A binder for a surface that mixes acidic side chains with basic and aliphatic ones faces two chemical demands. It must replace the water around any charge it covers with suitable polar partners, and it must fit closely against the exposed hydrocarbon in between. The surface in this case belonged to an archaeal acylphosphatase, and the binder was a nanobody (VHH).

Target sequence: MNEKRVKKMMLNKRIVIEGEKVHNVGYRPFLLWKACELGIPNYDAKNVEEEGKQMMIVSFGGEENQLKSFIEFVKENYPPRAKVSGVSEDEPPERVMSMDSYIKFLHVEQLYELAHIPQIYKELKNVNGVIQI

Starting nanobody: QVQLQESGGGLVQAGGSLRLSCAASGTSFKFYRFGWYRQAPGKERELVAGISSSGRTNYADSVKSRFTISRDNAKNTVYLQMNSLKPEDTAVYYCAAWRIELRGLTYWGQGTQVTVSS

Folding the sequences together gives this model.
């Protein structure tokens, strides 16, 4: 079968998981395992905190059925210690990094934490975020 | 992405009041921070008031106590209530939106003219 003749719609989605406790409760590996199980090819997740409210922003891209299944999973399943107040769909992102790139990024982040160089780690996190008023 | 449209500008006598509105279209309004900026002729654009996604506000010293920023997440609208207007408040007022996780990306409206006559 010619790949160009079998066209599946590739979509990008973003969801926001917010709550009193969604950081440091195992959410990253919890969601990553499911995204991998569903074969989602493009994926990233990042923690964001604003005024004491914790959020996890998950961007993912793939076939419509993969994304639908992932969204349903996220809405119905939380890590045991999570305190979730809401799961919302966000504006679709224009681009989502590959799963391979995301996994490599996680390894780099872990290496900086293990090296006990908090200033470097803090500056890497600031590059990924914008501090506003 | 979000699109912004300002309204409510016009001509007003000194000491008067105006209420500016910024209608936002698109999804995810509740996750955005908003600000009102103004630019007078020959001056740089300056932040007048800001409001966070949780509703926390901040103001420029020149407008503190006279201006109030607010948001209505149900109507996808941000407001600037301007009281005790002075000729120095004359400017084009712009609505802006951004999110912490969208590095460097700010969305702007087209602007609305506010003119305060003495």
């Amino acid at each position: 079968m010619n790949e160009k003749r079998v066209k599946k719609m590739m979509l990008n989605k973003r969801i926001v998981i917010e709550g009193e406790k969604v950081h440091n409760v195992g959410y990253r590996p919890f969601l990553l395992w499911k995204a991998c199980e569903l074969g989602i090819p493009n994926y990233d997740a990042k923690n964001v905190e604003e005024e004491g409210k914790q959020m996890m922003i998950v961007s993912f891209g793939g076939e419509e059925n993969q994304l639908k299944s992932f969204i349903e999973f996220v809405k119905e399943n939380y890590p045991p210690r999570a305190k979730v107040s809401g799961v919302s769909e966000d504006e679709p992102p224009e681009r989502v990094m590959s799963m391979d790139s995301y996994i490599k990024f996680l390894h780099v982040e872990q290496l900086y934490e293990l090296a006990h160089i908090p200033q470097i780690y803090k500056e890497l996190k600031n590059v990924n975020g914008v501090i506003q008023i | 992405q979000v699109q912004l449209q300002e309204s409510g500008g016009g001509l007003v006598q000194a000491g008067g009041s105006l209420r500016l509105s910024c209608a936002a279209s698109g999804t995810s309004f509740k996750f955005y921070r908003f600000g009102w900026y103004r630019q007078a002729p020959g001056k740089e654009r300056e932040l007048v008031a800001g409001i966070s996604s949780s509703g926390r506000t901040n103001y420029a010293d020149s407008v503190k106590s006279r201006f109030t920023i607010s948001r209505d997440n149900a109507k996808n609208t941000v407001y600037l209530q301007m009281n005790s207007l002075k000729p120095e408040d004359t400017a084009v007022y712009y609505c802006a939106a951004w999110r912490i996780e969208l590095r460097g990306l700010t969305y702007w409206g087209q602007g609305t003219q506010v003119t305060v006559s003495s």

All structures and changes in binding were computed from modelled interfaces, and none was measured. Residues are numbered sequentially along each chain, without an antibody numbering scheme. Each mutant was made from and compared with the template, the best design up to that point. The first template was the starting nanobody, which had no reliable placement on the target.

Mutant 1 combined S28->N in CDR1 with R99->K and I100->F in CDR3, and it scored below the template. Neither design could be placed with confidence, so no contacts were available to explain the difference.

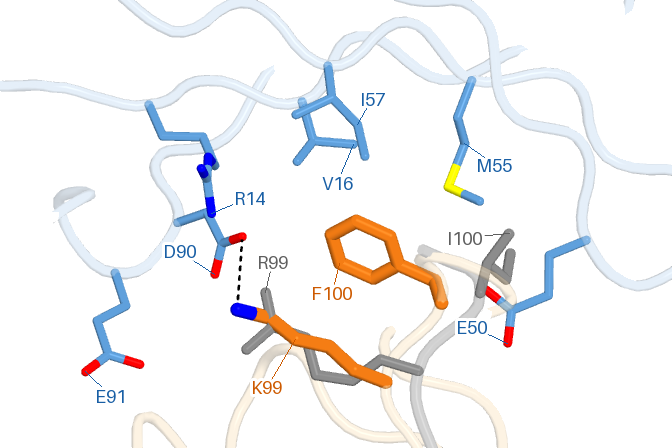
I100->F and R99->K near target R14, V16, M55, I57, D90 and E91, with the old binder laid onto the new pose; old side chains are gray, new ones orange and target residues blue. The close-ups each come from a single predicted structure, whose polar contacts are dashed; only those that persist from model to model count as bonds in the text.

In mutant 2, the CDR3 substitution R103->P was predicted to strengthen binding. A defined pose emerged, in which P103 packed against target I131. Proline restricts the backbone and offers a small nonpolar ring, so it may have steadied the loop where arginine had been flexible and charged. This mutant became the template.

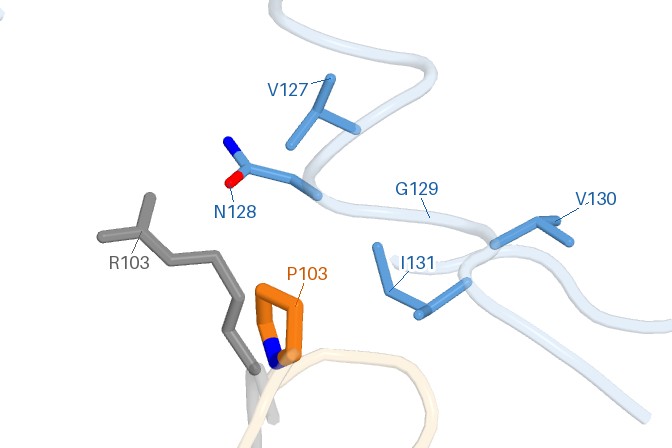
R103->P beside target residues V127 to I131.

Mutant 3 carried T27->K and Y32->M in CDR1 and S53->G in CDR2, and its predicted binding was weaker. In the template, T27 had grazed target E91, Y32 had packed against and hydrogen-bonded to that glutamate, and S53 had hydrogen-bonded to target E50. The mutant had no dependable pose. Losing hydroxyl partners for these carboxylates was a plausible cause, although the substitutions were not separated.

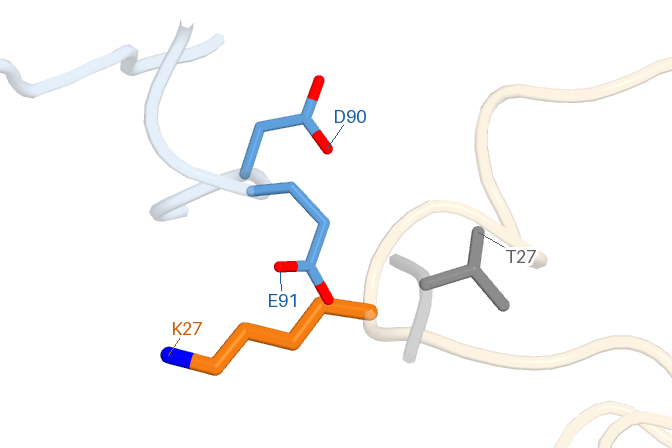
T27->K near target D90 and E91.

Mutant 4, with F31->Y alone in CDR1, was predicted to weaken binding. F31 had rested on target V16, S88 and D90, whereas the tyrosine version could not be positioned reliably. The added hydroxyl may have been hard to accommodate in this template's pose, but there were no new contacts to confirm this.

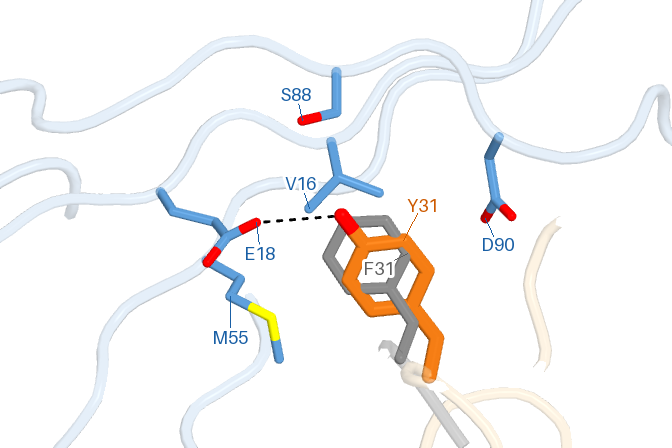
F31->Y among target V16, E18, M55, S88 and D90.

Mutant 5 joined S52->K and S54->F in CDR2 with E101->D in CDR3, and it was predicted to strengthen binding greatly. Both serines had hydrogen-bonded to target E51. K52 now packed against that glutamate, while F54 lay across target E50, E51, K53 and M55 and made a backbone hydrogen bond to E51. D101 packed on target I57, as the longer glutamate had. The pose shifted, so that binder S53 engaged target E50 more closely and T27 hydrogen-bonded to target E91, while K30 and F31 left target S88.

An aromatic ring can cover both methionine and the hydrocarbon stems of charged residues, and lysine suits an acidic neighbourhood. Either may have helped, but the gain could be assigned only to the group. All three substitutions were carried forward in the new template.

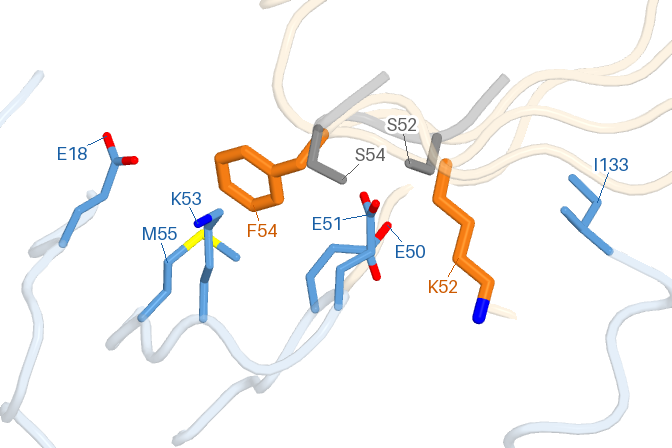
S54->F and S52->K with target E50, E51, K53 and M55.

Mutant 6 paired F31->Y with the CDR2 substitutions S53->T and R56->Y, a combination predicted to be damaging. Y31 kept the packing on target V16, M55 and D90 and added hydrogen bonds to target E18 and S88. Y56 reproduced the arginine's contacts with target E51, though without its positive charge. T53 still hydrogen-bonded to target E50 but lost its packing there and its backbone bond to E51, and binder Y32 came away from target E91. These losses may have outweighed the new bonds.

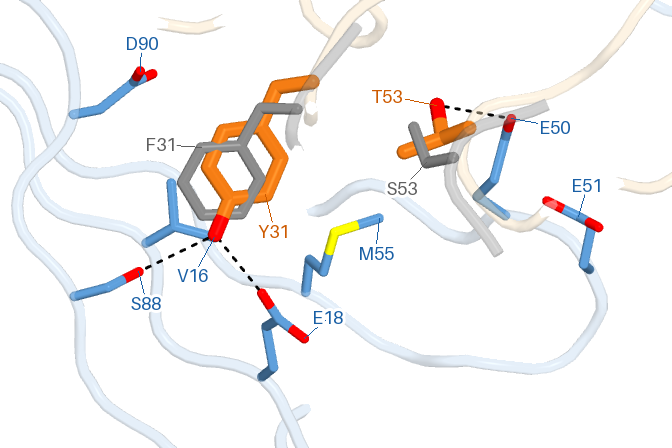
F31->Y and S53->T with target V16, E18, E50, E51 and S88.

With I100->R, mutant 7 scored below the template. The CDR3 isoleucine had packed against target V48, E50, M55 and I57, whereas arginine only brushed V48, E49 and E50. Despite the nearby glutamates, this patch appeared to favor a compact hydrophobic side chain over a long charged one.

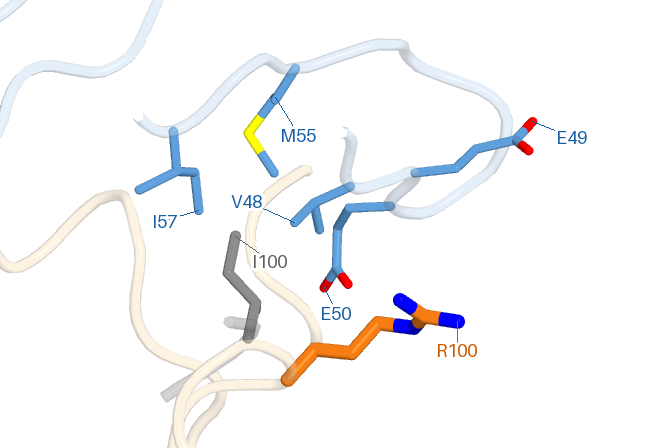
I100->R against target V48, E49, E50, M55 and I57.

Mutant 8 introduced T27->R, F31->Y and, in CDR2, N58->K, and predicted binding was essentially unchanged. R27 packed on target E91 in place of the threonine's hydrogen bond, Y31 again bonded to target E18 and S88, and K58 reached target I133 from a previously unengaged position. Binder Q1 gained a hydrogen bond to target E94, while S28 lost a backbone bond to target E91. Gains and losses may have cancelled, and the template was retained.

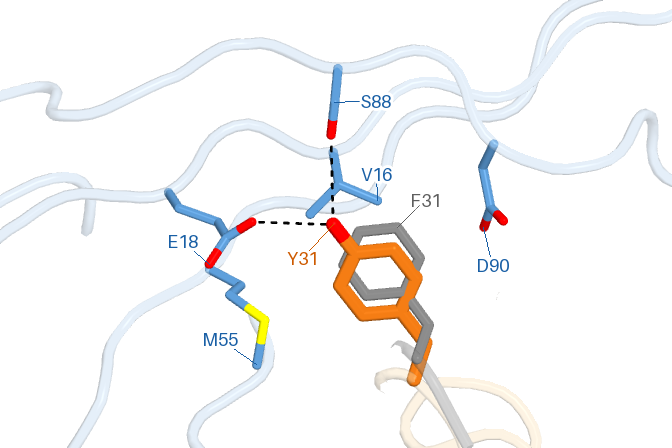
F31->Y near target V16, E18, M55, S88 and D90.

In mutant 9, F31->Y alone was predicted to be tolerated, with no gain. The ring kept its contacts with target V16, M55 and D90, the hydroxyl bonded to target E18, and binder Q1 touched target E94. The new bond may only have repaid the cost of removing water from its partners. The contrast with mutant 4 suggested that the effect of this substitution depended on the surrounding pose.

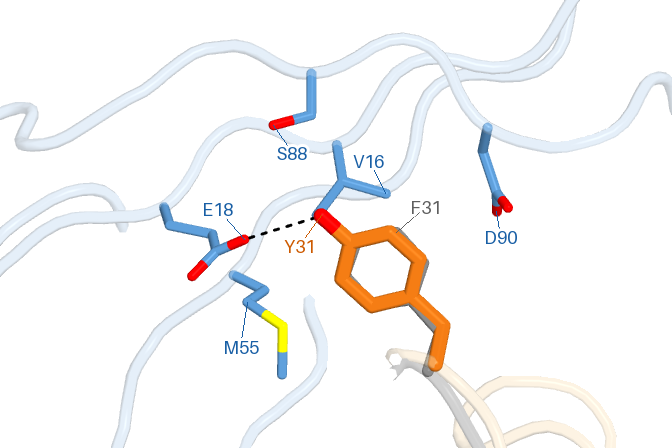
F31->Y with target V16, E18, M55, S88 and D90.

Mutant 10, comprising F34->S in CDR1, G50->P in CDR2 and P103->G in CDR3, scored far below the template. Binder positions 34 and 50 made no stable target contact before or after, while G103 lost the proline's packing on target G129. Binder S28 also lost its hydrogen bonds to target D90 and E91, although T27 gained packing on E91. Removing an aromatic side chain and exchanging glycine and proline can alter both fold and loop shape, so much of the damage may have been indirect.

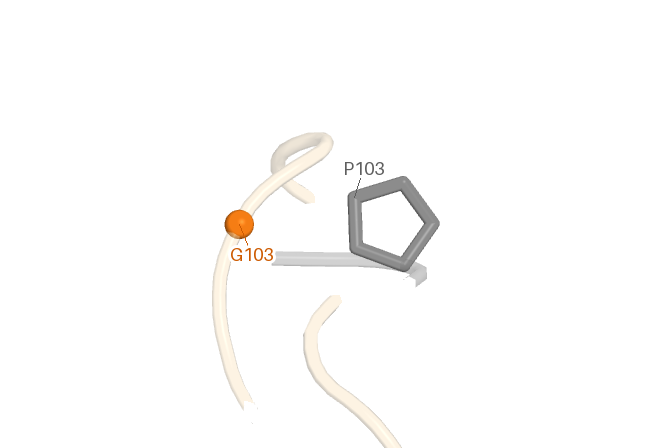
P103->G, with the old binder laid onto the new pose and no target residue close enough to be drawn.

Mutant 11 contained S28->G, R56->H and R99->W, and its predicted binding was much weaker. S28 had hydrogen-bonded to target D90 and E91, and R56 had lain against target E51. R99 had formed salt bridges with D90 and E91, despite the like charge of target R14 nearby. No credible pose remained, consistent with the removal of a hydroxyl and positive charges from an acidic surface.

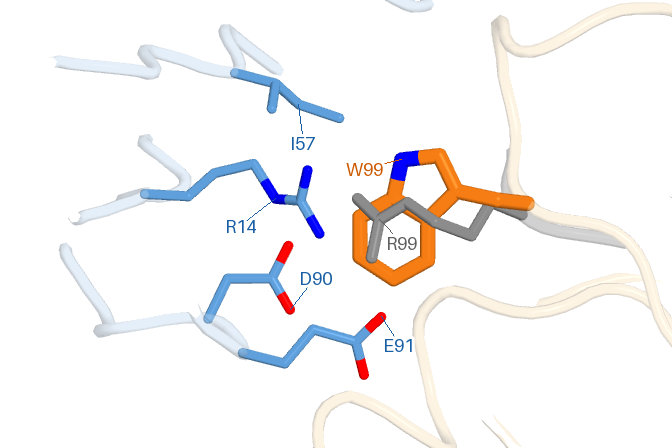
R99->W near target R14, I57, D90 and E91, with the mutant laid onto the earlier design's pose.

For mutant 12, N58->K alone was predicted to be neutral. Neither asparagine nor lysine held a steady contact with the target, so the added charge apparently had no partner.

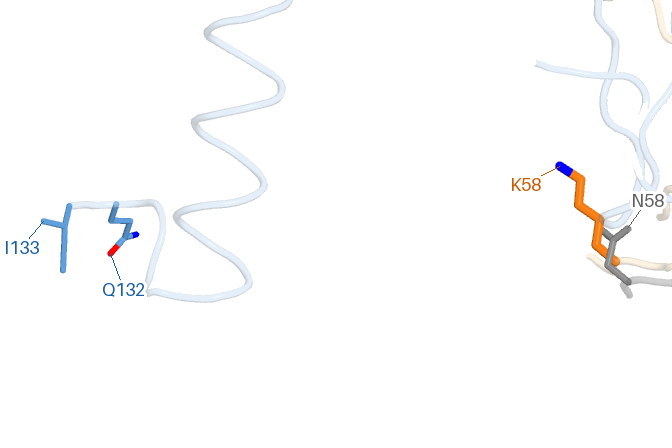
N58->K near target Q132 and I133.

Mutant 13 brought together T27->R, F31->Y and the CDR3 substitution W98->V, and it was predicted to be advantageous. R27 packed against target E91 and hydrogen-bonded to it through the backbone. Y31 kept its packing on target V16 and D90, left M55 and bonded to S88. W98 had packed on target I131, whereas the smaller V98 met I133. Binder S28 lost its bonds to target E91, and K30 lost a salt bridge with target E18.

The first two substitutions had brought no net gain in mutant 8, which hinted that valine mattered, perhaps by fitting the target's C-terminal tail better. It was never tested alone, however. This mutant became the template, with all three substitutions.

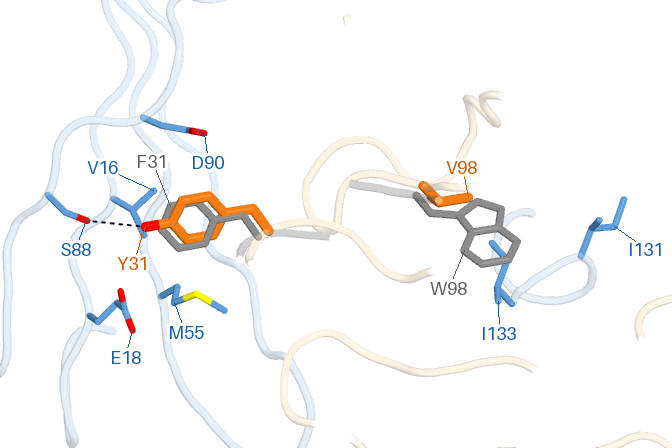
F31->Y and W98->V with target V16, S88, D90, I131 and I133.

Mutant 14, with R33->K in CDR1, R56->F and I100->Y, was predicted to weaken binding severely. In the template, R33 had packed on and formed a salt bridge with target E50, R56 had contacted target E51, and I100 had covered the patch around target V48, M55 and I57. The mutant could not be placed with confidence. Poorer charge pairing and an oversized ring at position 100 were both possible causes.

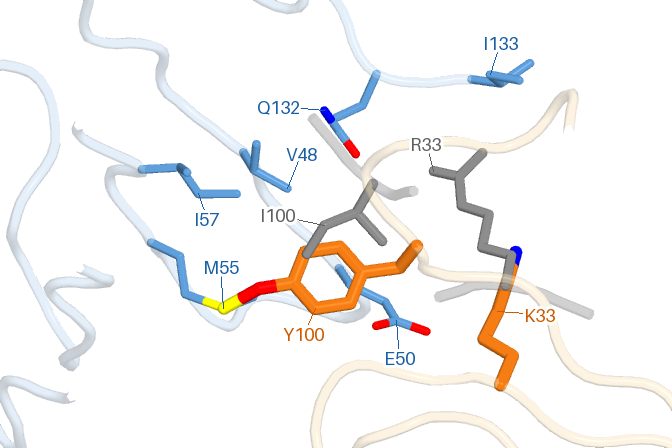
I100->Y and R33->K near target V48, E50, M55 and I57.

Mutant 15 applied N58->K to the new template and scored about level with it. The asparagine had only skimmed target I133, while lysine packed against it and hydrogen-bonded to the backbone of target Q132. Contacts with a possibly mobile chain end may have been worth little, and the substitution was not kept.

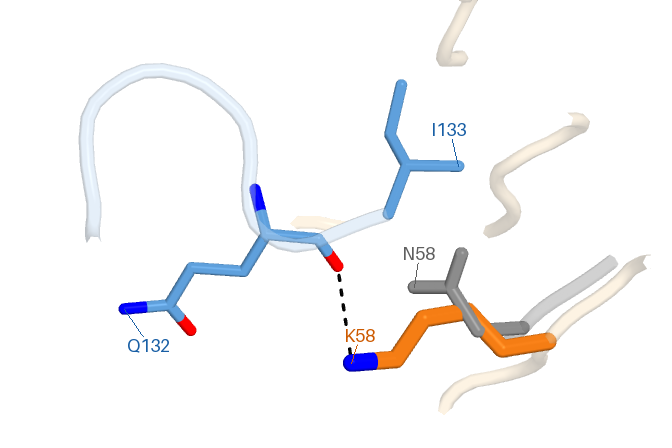
N58->K beside target Q132 and I133.

In mutant 16, R33->K, S53->G and R56->K were together predicted to be highly damaging. K33 preserved the salt bridge with target E50 but not the packing, and K56 matched the arginine's contacts with target E51. G53 lost the serine's hydrogen bonds to both glutamates and its packing on E50, keeping only a faint contact with E51. Binder K30 and Y31 gained interactions with target E18, and binder L47 with target I133, without compensating. Because the charges were conserved, the result suggested that close fit and hydrogen bonding around target E50 also mattered.

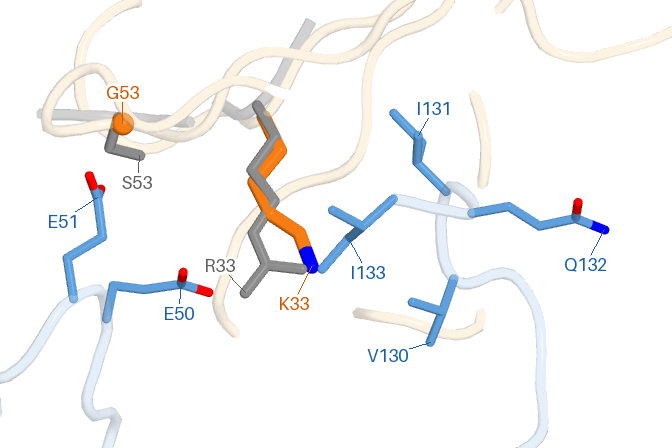
R33->K and S53->G with target E50, E51 and the segment from V130 to I133.

Predicted binding was far weaker for mutant 17, which carried only R99->E. The arginine had formed a salt bridge with target D90 while lying close to target R14, and with glutamate the pose became uncertain. Although the charge reversal might have suited R14, attraction to D90 and its acidic neighbours appeared to matter more.

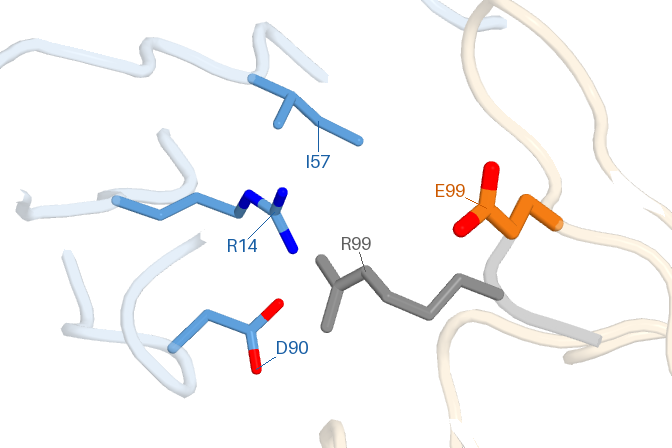
R99->E near target R14, I57 and D90.

Mutant 18, T106->I in CDR3, left predicted binding about the same. Threonine had made no lasting target contact, and isoleucine only grazed target I131, probably covering too little surface to count.

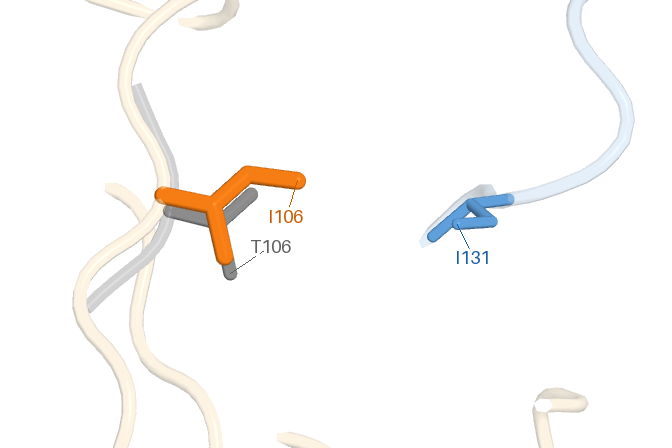
T106->I near target I131.

The best design overall was mutant 13, which carried T27->R, F31->Y, S52->K, S54->F, W98->V, E101->D and R103->P. It scored far above the starting nanobody, although its modelled interface was only moderately confident.

Final nanobody: QVQLQESGGGLVQAGGSLRLSCAASGRSFKYYRFGWYRQAPGKERELVAGIKSFGRTNYADSVKSRFTISRDNAKNTVYLQMNSLKPEDTAVYYCAAVRIDLPGLTYWGQGTQVTVSS

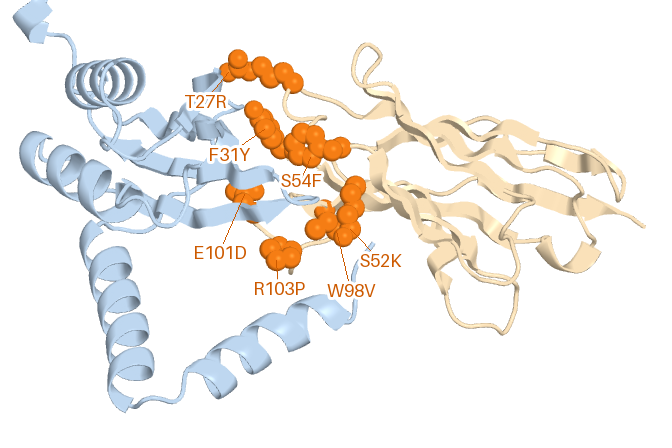
The final complex, with the target pale blue, the binder pale orange and side chains that differ from the start shown as orange spheres.

Overall, the predictions favored a binder that covered a small hydrophobic patch and supplied partners for the acidic residues on either side. The patch of target V48, M55 and I57 suited an aliphatic side chain at binder position 100, flanked by aromatic F54 and by D101, which packed on I57 and made a backbone bond to target K46. Target E50 and E51 were held by the R33 salt bridge, the small hydroxyl side chain of S53, packing from K52 and R56, and the CDR2 backbone. On the other side, target D90 called for a positive charge at position 99, with S28 donating a hydrogen bond and R27 lying against target E91. Position 31 presented an aromatic ring to target V16, with phenylalanine and tyrosine about equal in the shifted pose. In CDR3, the predictions favored proline at 103, possibly for loop shape, and less certainly a small hydrophobic residue at 98.

The clearest things to avoid were an acidic residue at 99 and arginine at 100. Combinations that disturbed R33, S53 and R56, or that exchanged glycine and proline in the loops, also fared poorly, while added contacts with the target's tail from positions 58 and 106 brought no predicted benefit.